# Reading the interface of an EngB minibinder

The starting design is a 69-residue minibinder with three helices, modelled against the probable GTP-binding protein EngB from an unclassified Hydrogenobaculum. All structures and binding effects here are computed predictions that only experiments could confirm.

Target sequence: MKFKGSYVKDFPEDKPYILLTGRSNVGKSSLINAIANTKIARVSKDPGLTATLNFYIESDIYIVDTPGYGYAKRSKEERNKWAKIINDFIEYYNENIICVFALIDSVVGPTELDAILIDYLDSKSLNTILVLTKIDKATQKELSNTLNSLKAFGKDIIQTSSKDGIGIKQLKAIIKELSHVKKR

Starting design: DEEEKKEFFEKVKKKFKRYKGDSKKLDKLAERYWKIYEKFKKSGDFSDLSDDDVDILLFIMYFIFGDLN

Backbone model:
């Protein structure tokens, strides 16, 4: 996996997209680093200023890292800018998006915002895989509760730990498999 | 106003497929979201909403209703 660039507009369109979505602090940057097997994830040092999409290349696919939602110390205007950018991106680039990896914190389980986003992705007919993060930090009860809560969505679920490397090979295999499904 | 609330409930129930067949949960969800939306309509901005309610409102507006056009 290699870093391609950070964008607010004029996004690269020459490859299909896998979108990464999730709440702030869900472990999205740690997951990117685990897939890359090195520290490549770009993190905004000014989280409230500009929502940028970070593009990475893996197996001839763009992995598109979207800004985290929720929990962040954003102003109400910054939250509106986030929501607009994500909606506009998904609406305009829908044909490039071959899959969405919707990250869910295994300790917390799916939040209401997670649930609304997953239903939105369904309404756009986007293939969505639920990626549980931080399974090394979840108790057995927390993990079981999270898995039960996710049953209602009817999506494939991949359990991961970036700390312990669990599920990372499976995600890389899925990305490679998806690289053979061209949206055109 | 009453027509708008009815239309709002129909959109919420249509979009939340994971509760299909559970009209009690859908009604509770739609009423909760309507209360947040109604606060926004009355004030005309986000000033009367908590941070959590702003996040929910924006997700509803952009992701369920398609920019509330």
């Amino acid at each position: 996996m290699k870093f391609k660039g950070s964008y607010v507009k004029d996004f690269p369109e020459d490859k299909p997209y896998i979108l990464l979505t999730g709440r702030s602090n869900v472990g999205k940057s740690s997951l990117i680093n685990a897939i890359a097997n090195t520290k490549i994830a770009r993190v905004s040092k000014d989280p409230g200023l500009t929502a940028t999409l970070n593009f990475y290349i893996e197996s001839d696919i763009y992995i598109v890292d979207t800004p985290g939602y929720g929990y962040a110390k954003r102003s109400k205007e910054e939250r509106n800018k986030w929501a607009k950018i994500i909606n506009d991106f998904i609406e305009y680039y829908n044909e490039n998006i071959i899959c969405v990896f919707a990250l869910i914190d295994s300790v917390v389980g799916p939040t209401e915002l997670d649930a609304i986003l997953i239903d939105y992705l369904d309404s756009k007919s986007l293939n969505t895989i639920l990626v549980l993060t931080k399974i090394d930090k979840a108790t057995q009860k927390e993990l079981s509760n999270t898995l039960n809560s996710l049953k209602a969505f009817g999506k494939d679920i991949i359990q991961t730990s970036s700390k312990d490397g669990i599920g990372i090979k499976q995600l890389k295999a899925i990305i490679k498999e998806l690289s053979h499904v061209k949206k055109r | 106003d009453e027509e708008e609330k009815k239309e709002f409930f129909e959109k919420v129930k249509k979009k939340f497929k994971r509760y299909k067949g559970d009209s009690k949960k859908l009604d509770k969800l739609a009423e909760r979201y309507w209360k947040i939306y109604e606060k926004f309509k009355k004030s005309g901005d986000f000033s009367d909403l908590s941070d959590d309610d702003v996040d929910i409102l924006l997700f509803i507006m952009y992701f369920i209703f398609g920019d509330l056009n």

Binder helix 3 supplies much of the interface. Its D51 and D55 form salt bridges with target R79, while F59 and F63 rest on a largely hydrophobic surface that includes target W82, L113, I116 and L117. Binder Y62 hydrogen-bonds to target N80.

On helix 1, binder R18 pairs with target D119, and on helix 2, binder R32 and Y33 engage target E112. The loop leading into helix 3 lies against target K76. Each mutant is built on and compared with the baseline, meaning the best design so far.

## Helix 3 and its neighbours on helix 1

The first mutant combines F16G with D55N and underperforms the starting design in silico. Binder F16 normally covers target I116, while D55 lies against target L113 and pairs with R79. Glycine removes the ring and tends to destabilize helices, and asparagine keeps the shape of aspartate without its charge. Either could matter, but the mutant cannot be placed reliably on the target, so its contacts are unknown.

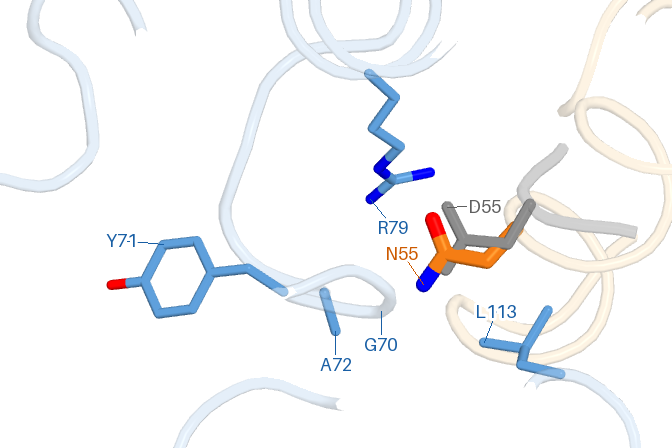
D55N near target G70, A72, R79 and L113, with the old side chain in gray, the new one in orange and target residues in blue. Here and below, any dashes link polar atoms that lie close in one sampled model; a bond that most other predictions lack is treated as absent in the text.

R18F, D51Q and L58D together also underperform. In the baseline, binder R18 and D51 form salt bridges with target D119 and R79, respectively, and binder L58 leans on target R79 and N80. The edits neutralize both charged side chains and put a charge where leucine provided a nonpolar surface. No dependable binding mode emerges, and the loss cannot be assigned to one edit.

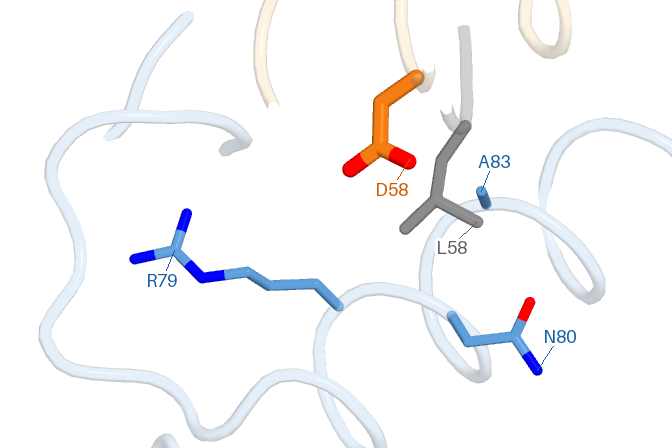
L58D beside target R79, N80 and A83, with the mutant laid onto the earlier design's pose.

Pairing D55E with L58F gives another mutant that underperforms in silico. Both binder positions originally touch target R79, and both edits preserve chemical class while adding bulk. With the mutant's placement uncertain, one tentative reading is that side-chain size matters in this region as well as charge.

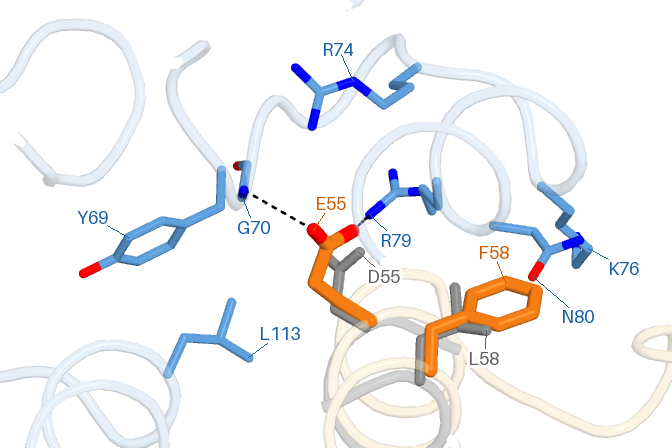
D55E and L58F among target Y69, K76, R79, N80 and L113.

With R18H and Y62N, the design underperforms by a wide margin. Histidine is shorter than arginine and usually neutral, so it is unlikely to preserve the salt bridge to target D119. Asparagine can hydrogen-bond, but it lacks the ring that binder Y62 spreads across target A83, K84 and N87. These are plausible losses only, since the modelled complex is unreliable.

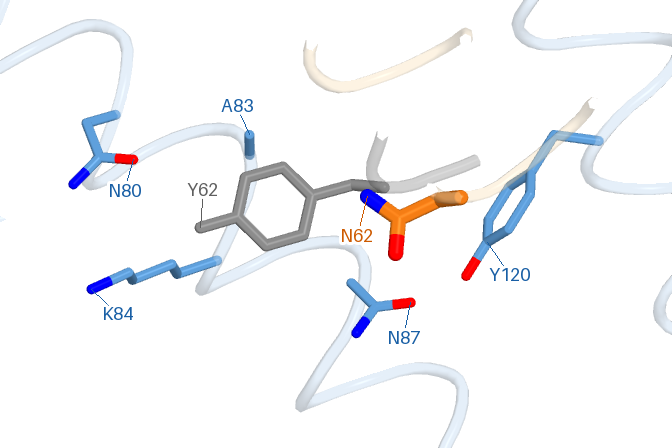
Y62N with target N80, A83, K84, N87 and Y120.

The next mutant carries K15R, L49D and D55S, and it heavily underperforms the baseline. Before the edits, binder K15 touches target S123, the L49 backbone hydrogen-bonds to target K76, and D55 pairs with target R79. A backbone bond can in principle survive a substitution, whereas serine cannot form a salt bridge. No trustworthy structure shows which contacts remain.

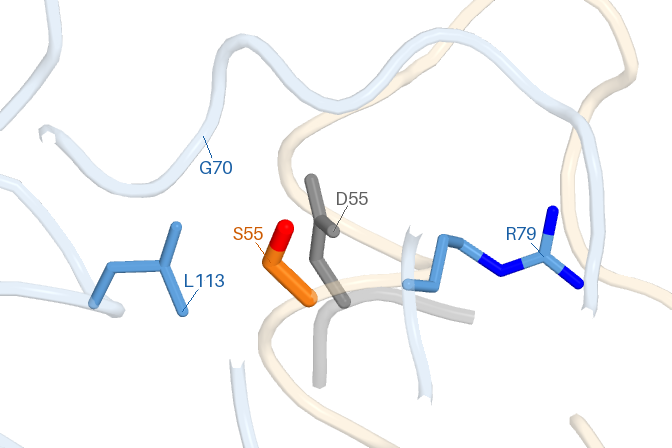
D55S next to target G70, R79 and L113.

D55A on its own strongly underperforms in silico. Alanine suits a helix well, so the likelier cause is removal of the carboxylate that faces target R79. The mutant has no well-defined placement, but this single edit isolates binder D55 as important to predicted binding. Nearby binder D51 apparently cannot compensate, and the starting design remains the baseline.

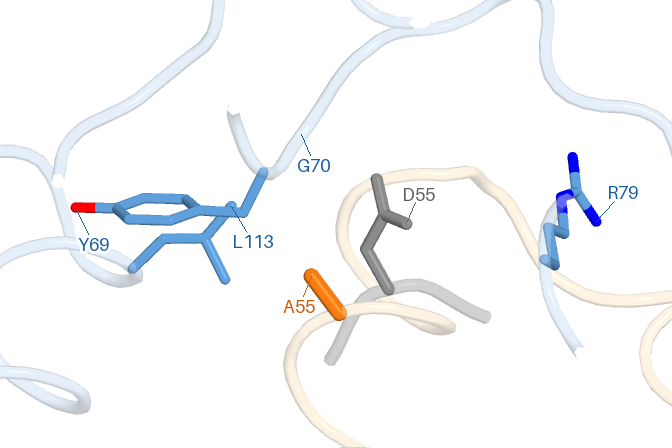
D55A with target Y69, G70, R79 and L113.

## Helix 1 and the surfaces around target D119 and R79

K15H outperforms the starting design in silico. Where the binder's lysine touched target S123, histidine settles against target D119 and Y120 and hydrogen-bonds to the backbone of I116. Binder I56 also gains contact with target L113. A compact polar ring may fit this site better than a long, flexible lysine. K15H is carried forward into the new baseline.

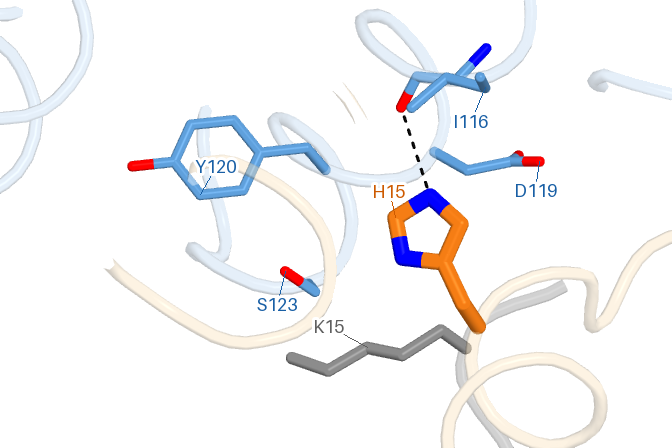
K15H beside target I116, D119, Y120 and S123.

Adding F16Q, D51E and L58N leaves the design roughly level with that baseline. Binder Q16 gives up target I116 and only grazes D119. Binder E51 lies along target K76 and R79 without the former salt bridge, and N58 retains only target N80.

Binder H15 also loses its contacts, while binder K17 gains a backbone hydrogen bond to target D119 and a salt bridge with D122. Gains and losses may cancel, and the edits are not kept.

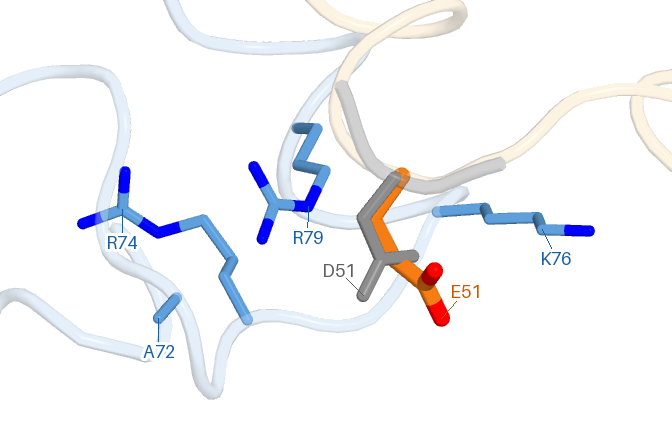
D51E near target A72, R74, K76 and R79.

The mutant with R18V and F59T underperforms severely. In this baseline, binder R18 pairs with target D119 and rests on A152 and F153, while binder F59 nestles among target Y69, W82, L113 and I116. Valine cannot supply the charge, threonine cannot fill the ring's space, and both are β-branched residues that are less favorable in helices. The prediction yields no credible arrangement in which to examine these effects.

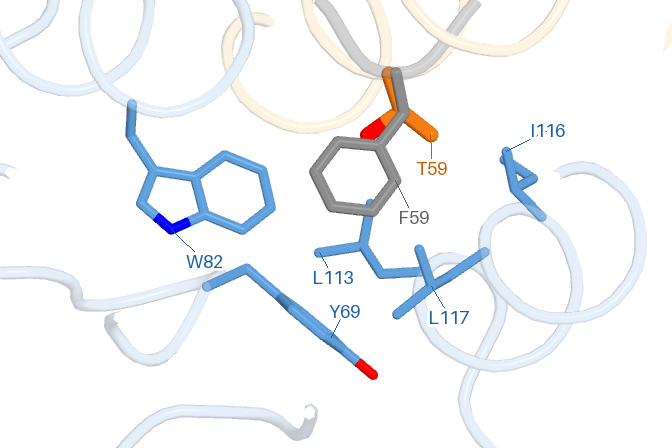
F59T among target Y69, W82, L113, I116 and L117.

Combining R18E and D55A likewise underperforms by a large margin in silico. The first edit puts a negative charge where the binder faced acidic target D119, and the second again removes a partner for target R79. Repulsion is plausible, but the binder's position is unresolved. Because D55A was already very damaging alone, this mutant says little about R18E itself.

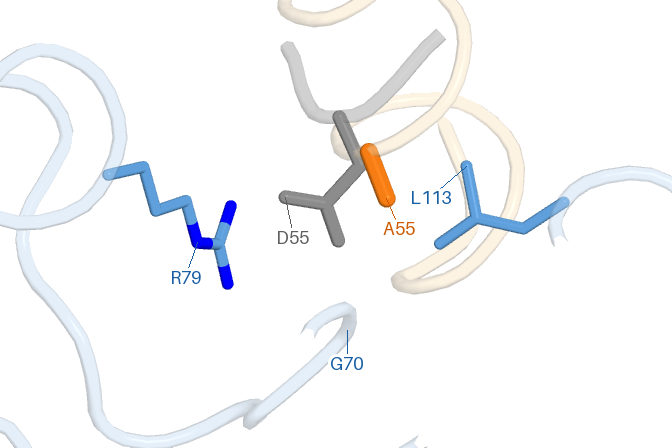
D55A alongside target G70, R79 and L113.

## The loop and helix 3 along target K76 to N80

F46S, L58R and F59H produce a mutant that greatly underperforms the baseline. Binder F46 had contacted target K76 and N80, with a backbone hydrogen bond to K76. Serine removes its ring, arginine at binder position 58 could repel target R79, and histidine at 59 brings polarity to a hydrophobic patch. Without a reliable complex, each remains a possible cause.

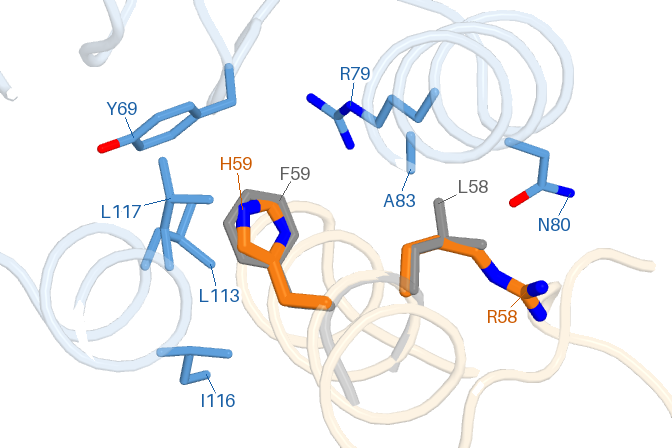
F59H and L58R with target Y69, R79, N80, L113 and I116.

F46K alone performs about as well as the baseline in silico. The binder's lysine makes no lasting contact with the target, so the interactions of F46 with target K76 and N80 appear dispensable. This suggests, without proving it, that the previous loss came mainly from the helix 3 edits. The baseline keeps F46.

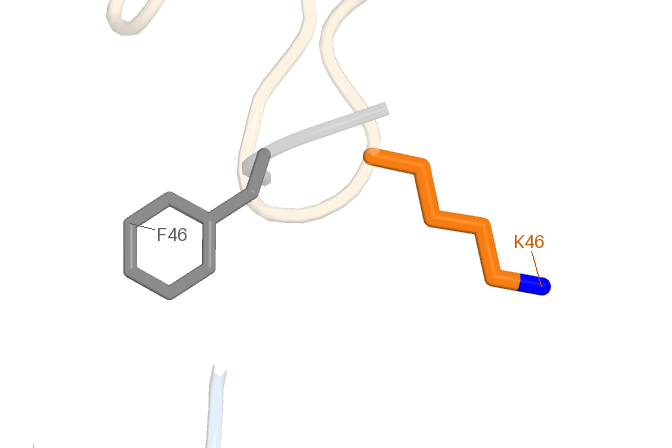
F46K with the old binder laid onto the new pose and no target residue close enough to be drawn.

When D55F is the only edit, the design underperforms sharply. The ring meets target Y69 in place of R79 and L113, and the binder shifts. Backbone hydrogen bonds form from binder F46 to target N80 and from binder L49 to target R79, while binder H15 loses its contacts. The new interactions apparently cannot replace what aspartate provides, which may include holding the binder in register.

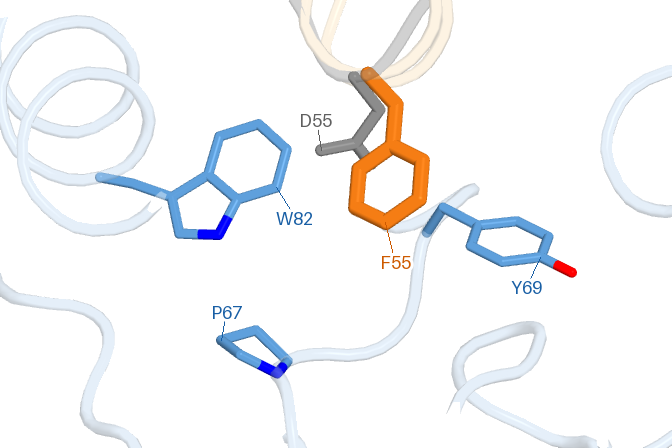
D55F near target P67, Y69 and W82, with the old binder laid onto the new pose.

## Helix 1 and the flanks of helix 3

H15E together with F46M underperforms in silico. Binder E15 only brushes target D119 and S123, losing the histidine's hydrogen bond to target I116. Binder M46 still touches target K76, but the backbone bonds to K76 from binder positions 46 and 49 disappear, as does contact between binder I64 and target I116. An acid near target D119 is a reasonable suspect, though the edits are not separated.

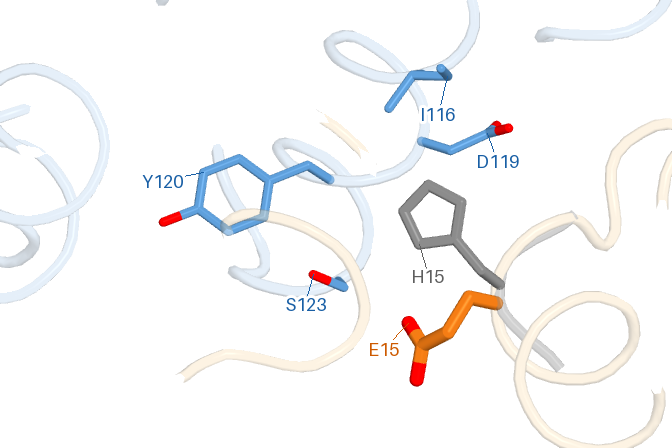
H15E with target I116, D119, Y120 and S123.

The combination of K14R, F16L and V54F outperforms the baseline. Binder R14 just reaches target D119, where lysine had no steady contact, and L16 preserves the nonpolar contact with target I116. Binder F54 spans target K76 and R79, whereas valine met only K76. The long hydrocarbon stems of these charged residues can offer a good surface for a ring.

Elsewhere, binder H15 moves its hydrogen bond to target D119 and leaves Y120, binder R18 bonds to the backbone of target F153, and binder Y19 meets target T111. No single edit can be credited, and all three enter the baseline.

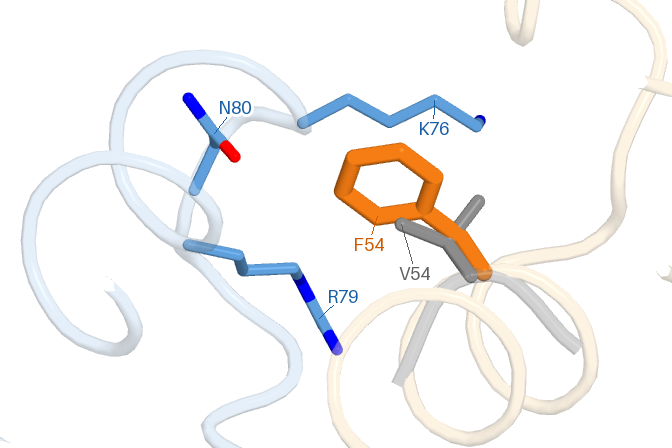
V54F beside target K76, R79 and N80.

With H15A and G66P, the mutant outperforms that baseline by a wide margin in silico. Binder A15 stays against target D119 without the hydrogen bond. Binder P66 lightly touches target N87 and Y120, where glycine had no lasting contact. Binder L16 gains target E112 and Y19 gains target P110, while binder Y33 and I56 no longer press against E112.

These contacts do not readily explain so large a gain. Alanine may stabilize helix 1 and proline may stiffen the terminal loop, but neither effect is isolated. Both edits are kept.

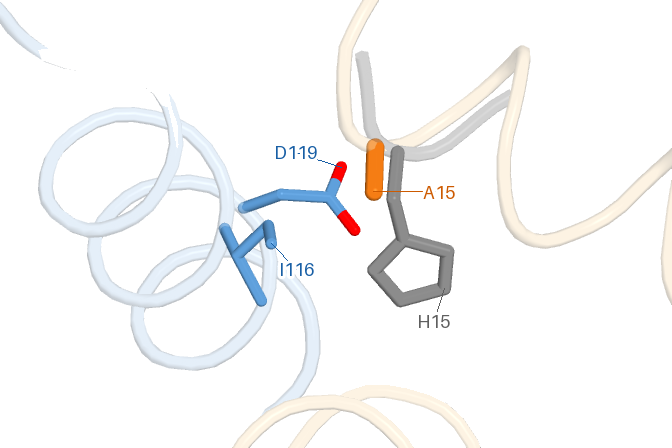
H15A next to target I116 and D119.

## The interface as a whole

This last mutant is the best design overall. It carries K14R, K15A, F16L, V54F and G66P relative to the start, which it far outperforms in silico, and its interface is predicted with confidence.

Final design: DEEEKKEFFEKVKRALKRYKGDSKKLDKLAERYWKIYEKFKKSGDFSDLSDDDFDILLFIMYFIFPDLN

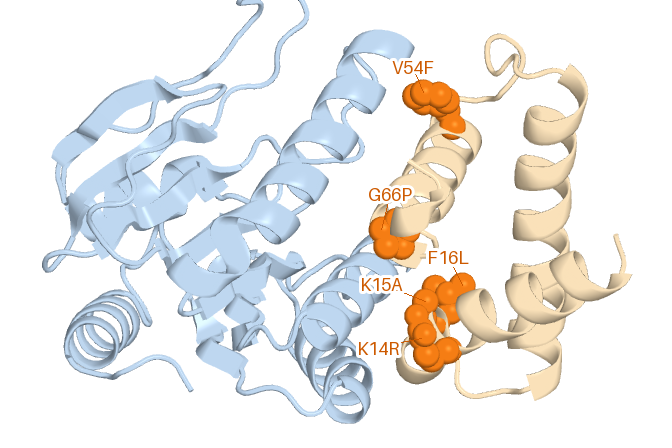
The final complex, with the target in pale blue, the binder in pale orange and side chains that differ from the start as orange spheres.

The predictions most clearly favor aspartate at binder position 55, opposite target R79. Every mutant replacing it underperforms, including those with alanine or phenylalanine as the sole edit. They also support keeping aromatic binder F59 against target W82 and L113, Y62 along target N80 to N87, and R18 by target F153, where it finally pairs with D122. Those three were changed only alongside other edits. Binder F63 on the hydrophobic patch, and R32 and Y33 at target E112, persist in the models but are untested.

Around this core, the favored combination has binder R14 pairing with target D119, a small A15, a nonpolar L16 on target I116, an aromatic F54 across target K76 and R79, and P66 in the terminal loop. Binder position 46 tolerates losing its ring. The predictions argue against replacing D55 and, more tentatively, against smaller polar residues at binder positions 59 and 62 or acidic side chains facing target D119.